Reshaping a minibinder against an acetyltransferase

The target, an acetyltransferase or one domain of it: MYNDLTPELVAAREQAVLLSNQYNASFSRPAAERQAILRRLLGSIGEGVHFEPTFRCEFGRNIHIGNNFYANFDCVMLDGGGIFIGDDVLLAPRVGIYTSNHAIDAAERAAGGCYAKPVRIGNRVWIGAGVHVNQGVTIGDGSVIGSGSVVTSDIPPNVVAAGVPCRVLRPITDADKTGFRP

The starting minibinder: SSEFLEVVKENGFAGAFVKIIFEEVKNSDDEEARATIRWFLKFIETEEVREMLKVLEKALEVVTDPRAREIVEIQIEVVKEALKEREKEEAEAQ

Backbone model:
Amino acid sequence: MYNDLTPELVAAREQAVLLSNQYNASFSRPAAERQAILRRLLGSIGEGVHFEPTFRCEFGRNIHIGNNFYANFDCVMLDGGGIFIGDDVLLAPRVGIYTSNHAIDAAERAAGGCYAKPVRIGNRVWIGAGVHVNQGVTIGDGSVIGSGSVVTSDIPPNVVAAGVPCRVLRPITDADKTGFRP
Amino acid sequence: SSEFLEVVKENGFAGAFVKIIFEEVKNSDDEEARATIRWFLKFIETEEVREMLKVLEKALEVVTDPRAREIVEIQIEVVKEALKEREKEEAEAQ
Repeated sequence: MYNDLTPELVAAREQAVLLSNQYNASFSRPAAERQAILRRLLGSIGEGVHFEPTFRCEFGRNIHIGNNFYANFDCVMLDGGGIFIGDDVLLAPRVGIYTSNHAIDAAERAAGGCYAKPVRIGNRVWIGAGVHVNQGVTIGDGSVIGSGSVVTSDIPPNVVAAGVPCRVLRPITDADKTGFRP
Repeated sequence: SSEFLEVVKENGFAGAFVKIIFEEVKNSDDEEARATIRWFLKFIETEEVREMLKVLEKALEVVTDPRAREIVEIQIEVVKEALKEREKEEAEAQ
């Protein structure tokens, strides 16, 4: 449990708002300029990292992303506990990733009591629109999360999962291949 | 390899789960493999785990690579233990 209201954390949130506003306002600017803003905002990124407007995050510095990441409109990351994303990940619109919770005890919550657990998203994951990912969850490589799901526990690799709460529906199979070539 | 892929490819979701688990544990030591398989099976419904056992037994008939055979055997062991426990729990709940 930690105190969410320290002056250091308040200041860090202000800085994240300023940098994320700058990034979102840079729509249409050259990719190198936009990447430079992201490298100032986020903990670490690989190549080809892109968020459609309006991306929001609590701190930014606890977000780590690999290569070839795309997030569609209005994604939110509350990264107090750390967010670790692999390569080739797609987020649909309005995906939320939340790594911190307030204390369940009302008095502790009123005093600023918070606890955090990291979220880990594997490589080649696709997260559908309006999905919420709760703290401490690992989503395994290659998995697809159906739109509108609430992910409250780990998801194994290479499955289709959906629902509230999110459950494994089936494995991804060769029958899912369409033969598409760019 | 190719014989294993043919068995898992032709056996629907159960085959796909067998293949996914195989890929997860193929480089693990035996104790780590058992733990990972037990963990993975928690996400899979009992009827599908029964189908996985059938696929694994077919795969054991054709796989010749010694390490691949060992992994299939470990999966069979853990799947049988999981089914025994689930069936016991179902019987006690009646």

The site is a stretch of loops and strands near the C-terminal end of the target sequence. It presents three prolines, P156, P157 and P171, along with V168 and polar neighbors such as D154, N158, R170 and T173. The binder has 94 residues, so every higher residue number belongs to the target.

At the start, helix 2 of the binder sets F13, A16, F17 and I20 around P171, with I20 and E24 also meeting P157. Helix 3 gathers W39, F40 and F43 around P156.

All structures and binding effects described here are computed, and none is measured in a laboratory. Each mutant is built from and compared with the parent sequence, meaning the best design so far.

1. What does F13S/E24M do to the starting design? Result: The pair is strongly disfavored by the calculation. In the parent sequence, F13 lies against the target's R170, P171 and T173, and E24 touches P157. The mutant has no reliable predicted pose. Serine probably leaves much of the ring's footprint bare, but either substitution could be responsible.

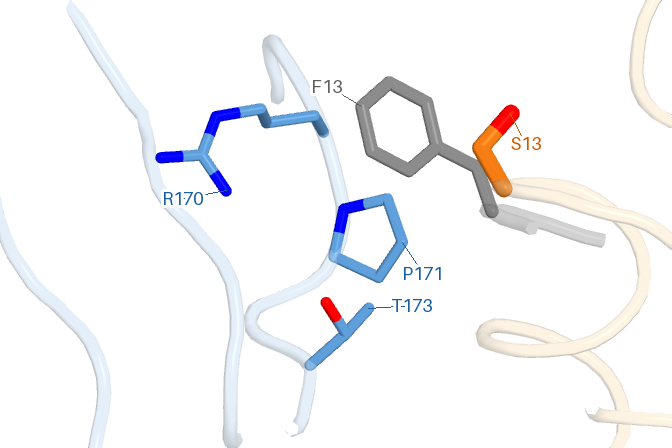
F13S beside target R170, P171 and T173, with the old side chain gray, the new one orange and the target residues blue. Throughout, dashed lines are the polar contacts of just the one model drawn; the text goes by what most predictions agree on, which may be fewer bonds.

2. How does F13D fare on its own? Result: The calculation strongly disfavors it. With a short, charged aspartate replacing the ring over R170, P171 and T173, the binder can no longer be placed with confidence. In this background, any attraction to the arginine apparently fails to repay the lost packing.

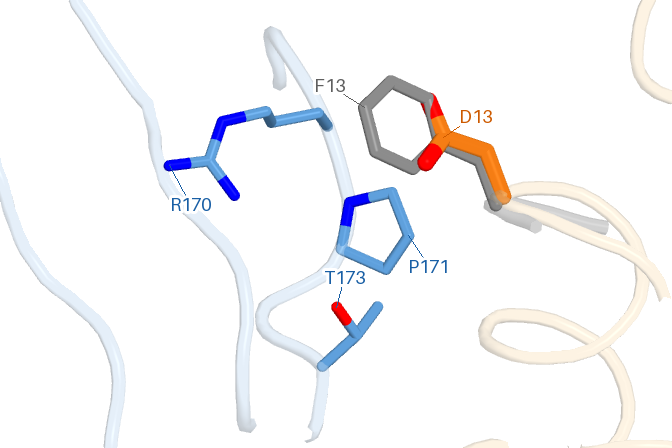
F13D with target residues R170, P171 and T173.

3. What happens with F17I, one turn along helix 2? Result: This mutant is heavily disfavored. F17 rests on the target's P171, and with isoleucine no dependable complex emerges. Aromatic faces stack well against proline rings, so the likely problem is shape: isoleucine is hydrophobic too, but smaller and branched.

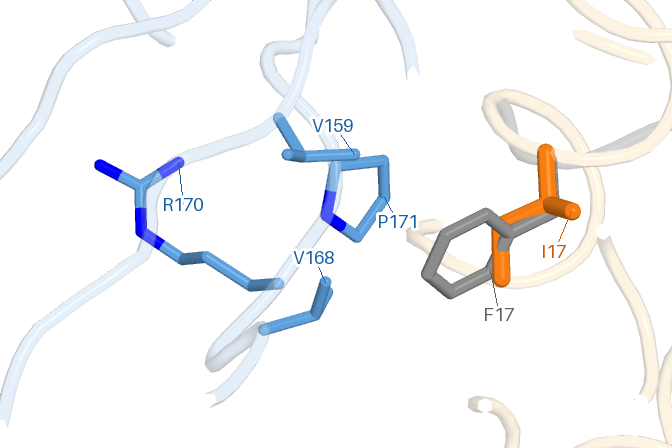
F17I overlaid on the parent pose, near target V159, V168, R170 and P171.

4. What if both helices change at once, with F17L/W39Y/F40M? Result: The combination is strongly disfavored. Beforehand, F17 meets P171, W39 meets P156, and F40 spans P156 and P157; afterward, the docking is uncertain. Removing two aromatic rings and shrinking a third may loosen the fit to the prolines, though the effects cannot be separated.

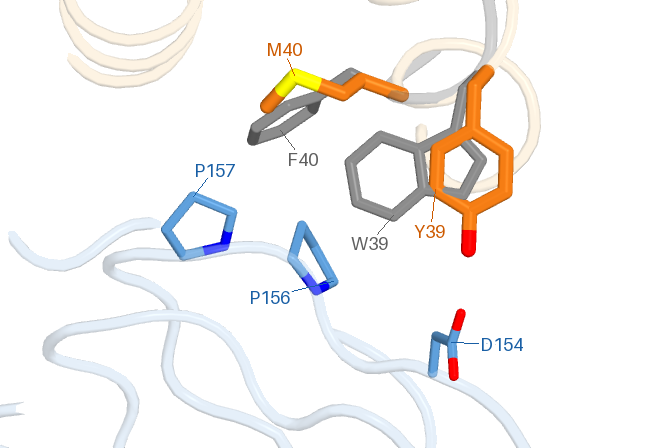
W39Y and F40M overlaid on the parent pose, beside target D154, P156 and P157.

5. How does the site respond to F13E/F43Q? Result: The calculation disfavors it by a wide margin. F13 covers the area around P171, while F43 contacts D154, P156 and V168. With flexible polar side chains at both positions, no convincing pose remains, plausibly because both helices give up nonpolar surface.

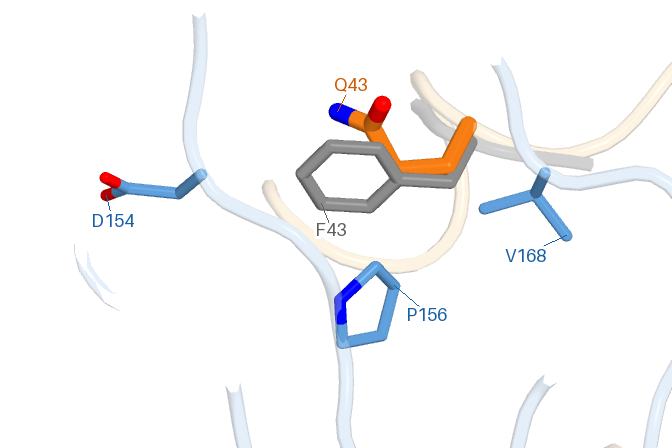
F43Q with target residues D154, P156 and V168.

6. What comes of E23D/F43H? Result: It is favored by the calculation and becomes the parent sequence. Position 23 has no lasting contact with the target before or after. H43 keeps the contacts with P156 and V168 but gives up D154, which W39 now touches, while E24 slips away from P157. A smaller, more polar ring may suit this spot beside an acidic residue, although this pair alone cannot assign the credit.

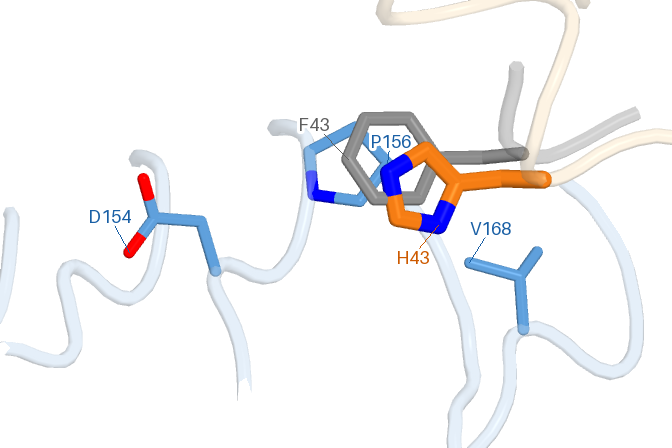
F43H beside target D154, P156 and V168.

7. What is the effect of F17Y/E24V? Result: The pair is strongly disfavored. In the new parent sequence, F17 sits against V168, R170 and P171, and E24 only grazes P157. The mutant cannot be docked reliably. Tyrosine's hydroxyl may be awkward to accommodate, and valine is a poorer helix former than glutamate, so either could contribute.

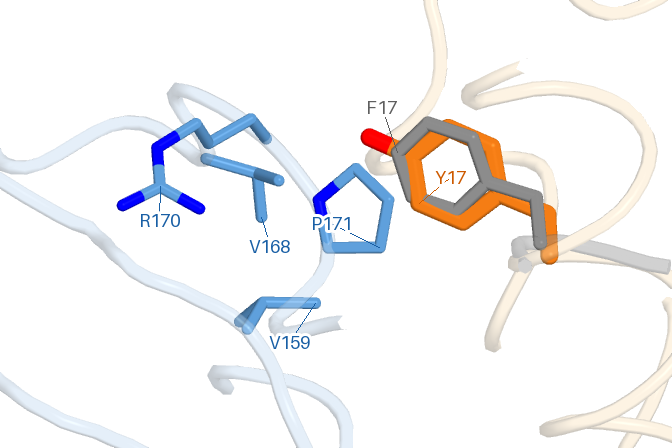
F17Y among target V159, V168, R170 and P171.

8. Where does I20Q/W39H/H43T lead? Result: The calculation heavily disfavors it. In the parent sequence, I20 touches P157 and N158, W39 touches D154 and P156, and H43 touches P156 and V168. Each replacement is smaller or more polar, and no trustworthy pose survives. Together they probably strip too much packing from the target's proline loop.

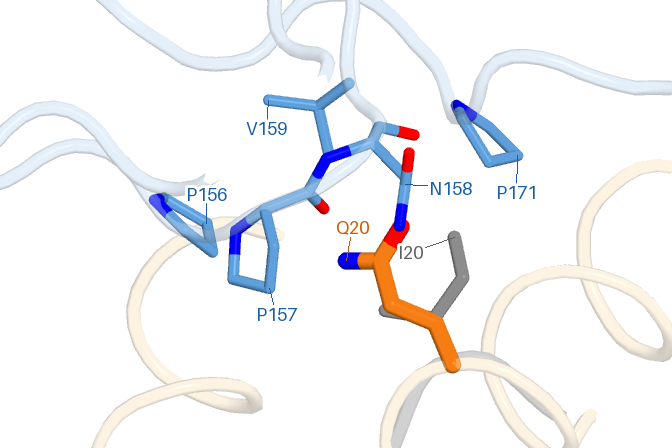
I20Q overlaid on the parent pose, with target P156, P157, N158, V159 and P171.

9. How does the single substitution H43M compare? Result: It is strongly disfavored. Histidine lies against P156 and V168, whereas the methionine mutant has no well-defined placement. Methionine offers ample nonpolar surface, which suggests that a flat, rigid ring matters more here than hydrophobicity.

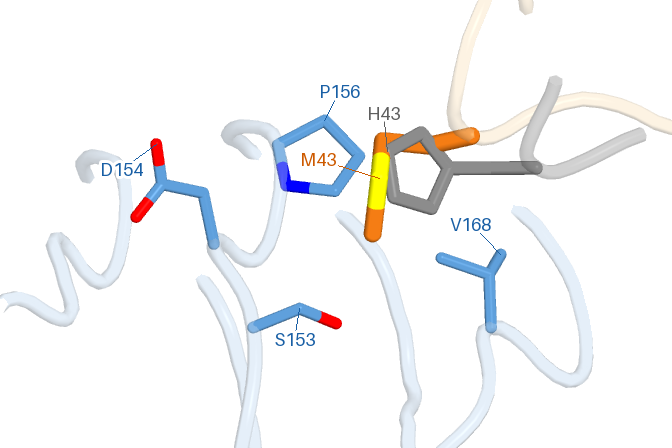
H43M near target S153, D154, P156 and V168.

10. What does F17I do now that D23 and H43 are in place? Result: Again the calculation strongly disfavors it. The ring's contacts with V168, R170 and P171 give way to an uncertain pose. The same outcome in two backgrounds strengthens the inference that isoleucine cannot reproduce phenylalanine's fit.

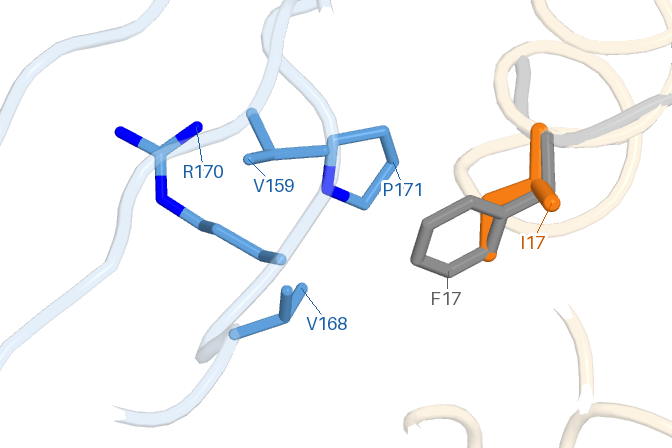
F17I superimposed on the parent pose, beside target V159, V168, R170 and P171.

11. What about F17Y/F40V? Result: This mutant is disfavored. A complex is still predicted, but Y17 keeps only P171, losing V168 and R170, and V40 makes no consistent contact where F40 spans P156 and P157. Valine is probably too short to reach the loop. Both losses may count, and tyrosine at 17 evidently does not always abolish the pose.

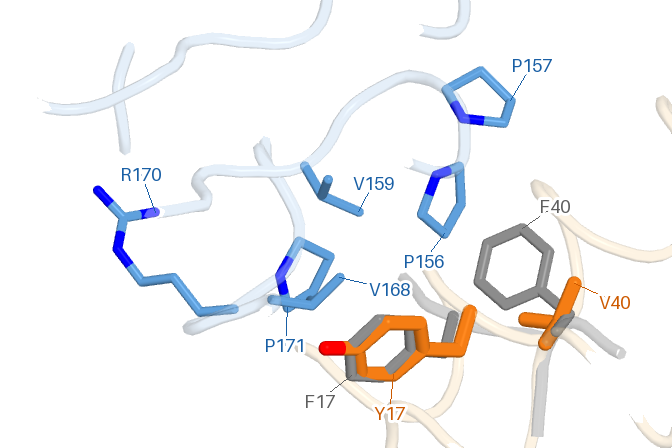
F17Y and F40V with target P156, P157, V159, V168, R170 and P171.

12. What happens when H43F restores the original residue? Result: The reversal is disfavored by the calculation. F43 adds D154 to its contacts with P156 and V168, W39 loses D154, and E24 returns to P157. Because D23 stays, this comparison isolates a predicted preference for histidine. Phenylalanine touches more of the target, but perhaps offers a poorer chemical match beside the aspartate.

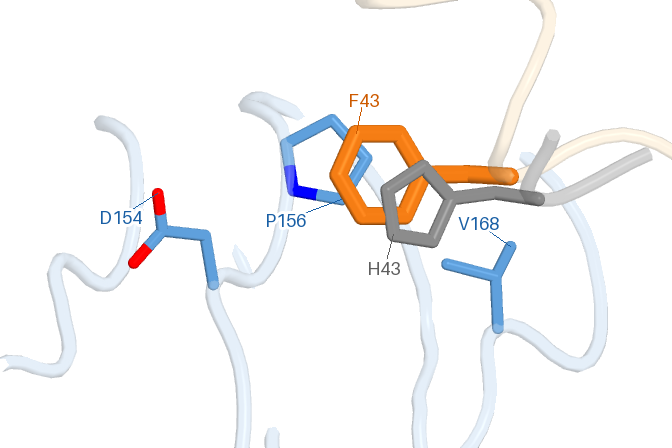
H43F beside target D154, P156 and V168.

13. What does removing a methyl group with A16G do? Result: The calculation favors it, and G16 joins the parent sequence. A16 rests on P171, whereas glycine only brushes P171 and T173. F13 also loses T173, and W39 loses D154. These contacts do not explain the gain. Glycine usually costs helix stability, but here it might let the helix settle more comfortably against P171.

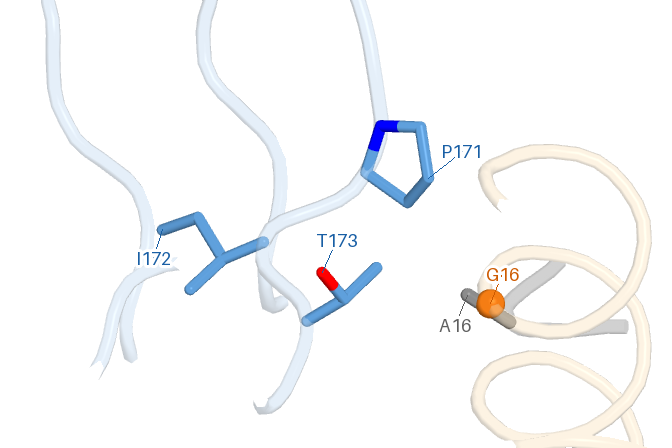
A16G next to target P171, I172 and T173.

14. How does F13D/D30E/E48Q fare? Result: It is favored, and all three substitutions carry forward. D13 keeps the contact with P171 but loses the one F13 makes with R170. Positions 30 and 48, in helices 3 and 4, have no persistent target contact in either form. The contacts leave the improvement unexplained, and no single substitution can claim it. The contrast with mutant 2 suggests that tolerance for aspartate depends on the rest of the binder, possibly including nearby G16.

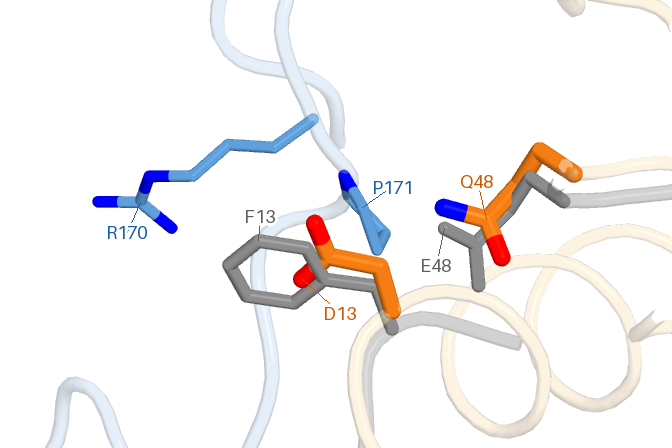
F13D and E48Q, shown with target R170 and P171.

15. What do two methionines, D13M/F17M, bring? Result: The pair is heavily disfavored. D13 touches P171 and F17 covers V168, R170 and P171, but the mutant finds no dependable pose. Losing the ring at 17 would fit the earlier outcomes, although the substitution at 13 may share the blame.

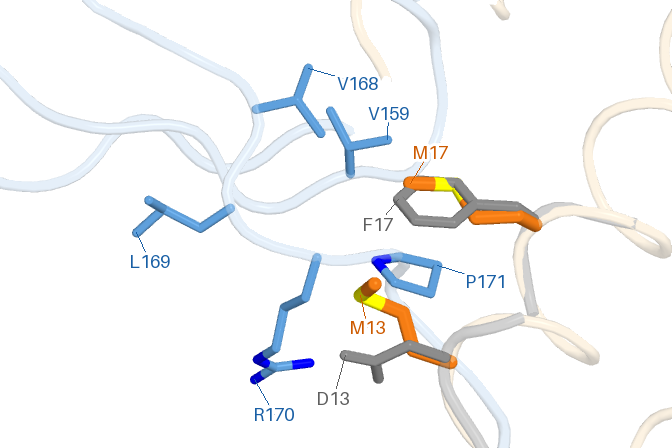
F17M and D13M overlaid on the parent pose, near target V159, V168, L169, R170 and P171.

16. How does K9R/F17L play out? Result: The calculation strongly disfavors it. In the parent sequence, K9 on helix 1 forms a salt bridge with the target's D174, and F17 holds its place on V168, R170 and P171. The mutant's placement is unresolved. Arginine keeps the charge while leucine loses the aromatic face, making F17L the likelier cause, though it is not tested alone.

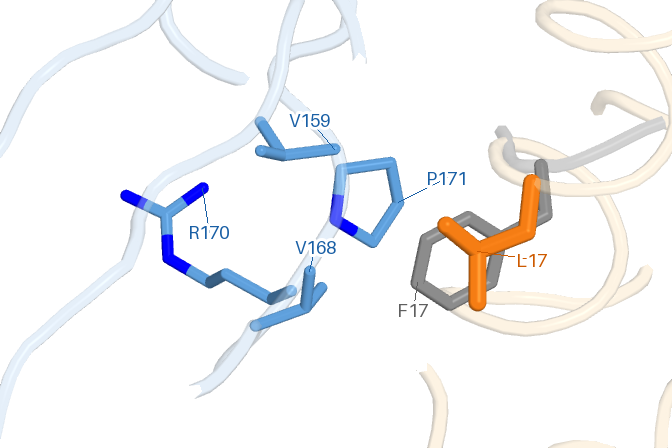
F17L among target V159, V168, R170 and P171.

17. What follows from H43V? Result: It is disfavored by a large margin. Valine still touches P156 and V168, as histidine does, and W39 even regains D154, so the contacts alone do not account for the drop. A short, branched side chain may cover the same residues less well than a ring, and may also strain the helix.

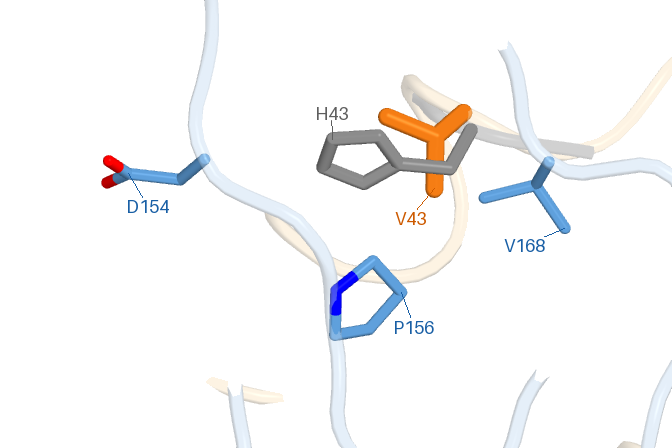
H43V with target D154, P156 and V168.

18. What is the outcome of D13S/E24D/F40I? Result: The calculation strongly disfavors the combination. In the parent sequence, D13 meets P171, E24 lightly brushes P157, and F40 lies across P156 and P157. No credible pose is found for the mutant. Loss of the ring over the proline pair is a plausible cause, but the other substitutions cannot be excluded.

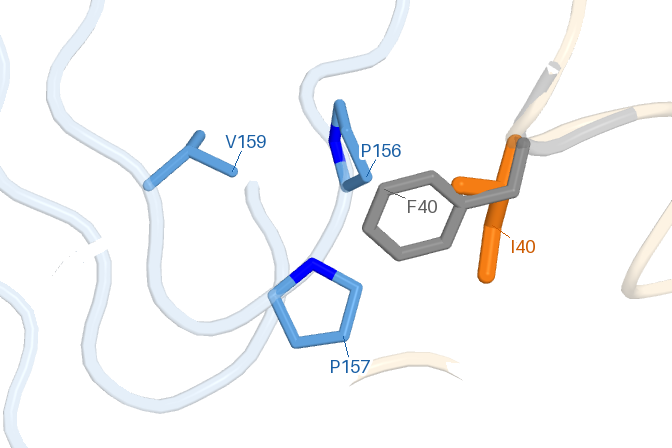
F40I beside target P156, P157 and V159.

The best design overall is mutant 14, which carries F13D/A16G/E23D/D30E/F43H/E48Q. The calculation strongly favors it over the starting design and predicts its interface with confidence.

Its sequence: SSEFLEVVKENGDAGGFVKIIFDEVKNSDEEEARATIRWFLKHIETEQVREMLKVLEKALEVVTDPRAREIVEIQIEVVKEALKEREKEEAEAQ

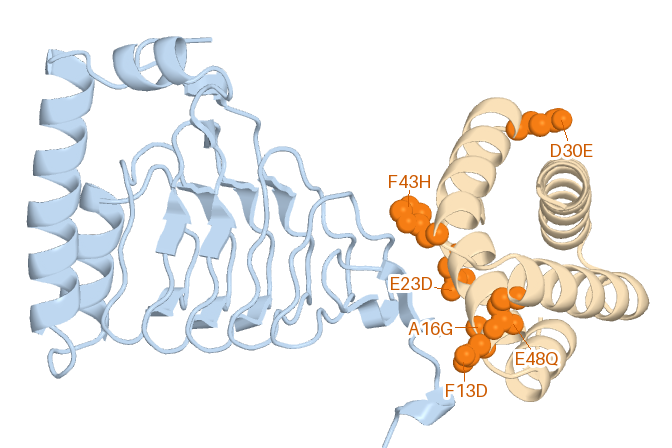
The final complex, with the target pale blue, the binder pale orange and the side chains that differ from the start as orange spheres.

What this target wants, according to the predictions, is a set of rings against its prolines. On helix 2, they favor phenylalanine at 17, covering the target's V168, R170 and P171, with I20 alongside on N158 and P171. On helix 3, they favor keeping W39 on P156 and F40 across P156 and P157. The case for I20, W39 and F40 is less direct, since they change only in combinations. At 43, facing P156 and V168, histidine is preferred to phenylalanine and greatly preferred to methionine or valine.

Around that core, the predictions favor glycine over alanine at 16, and the best design pairs K9 with the target's D174. Position 13 accepts aspartate in the final setting but not in the starting one, so that substitution should not be transplanted alone. The main things to avoid are replacing the rings at 17, 40 or 43 with aliphatic side chains, even very hydrophobic ones, and making several core positions smaller or more polar at once.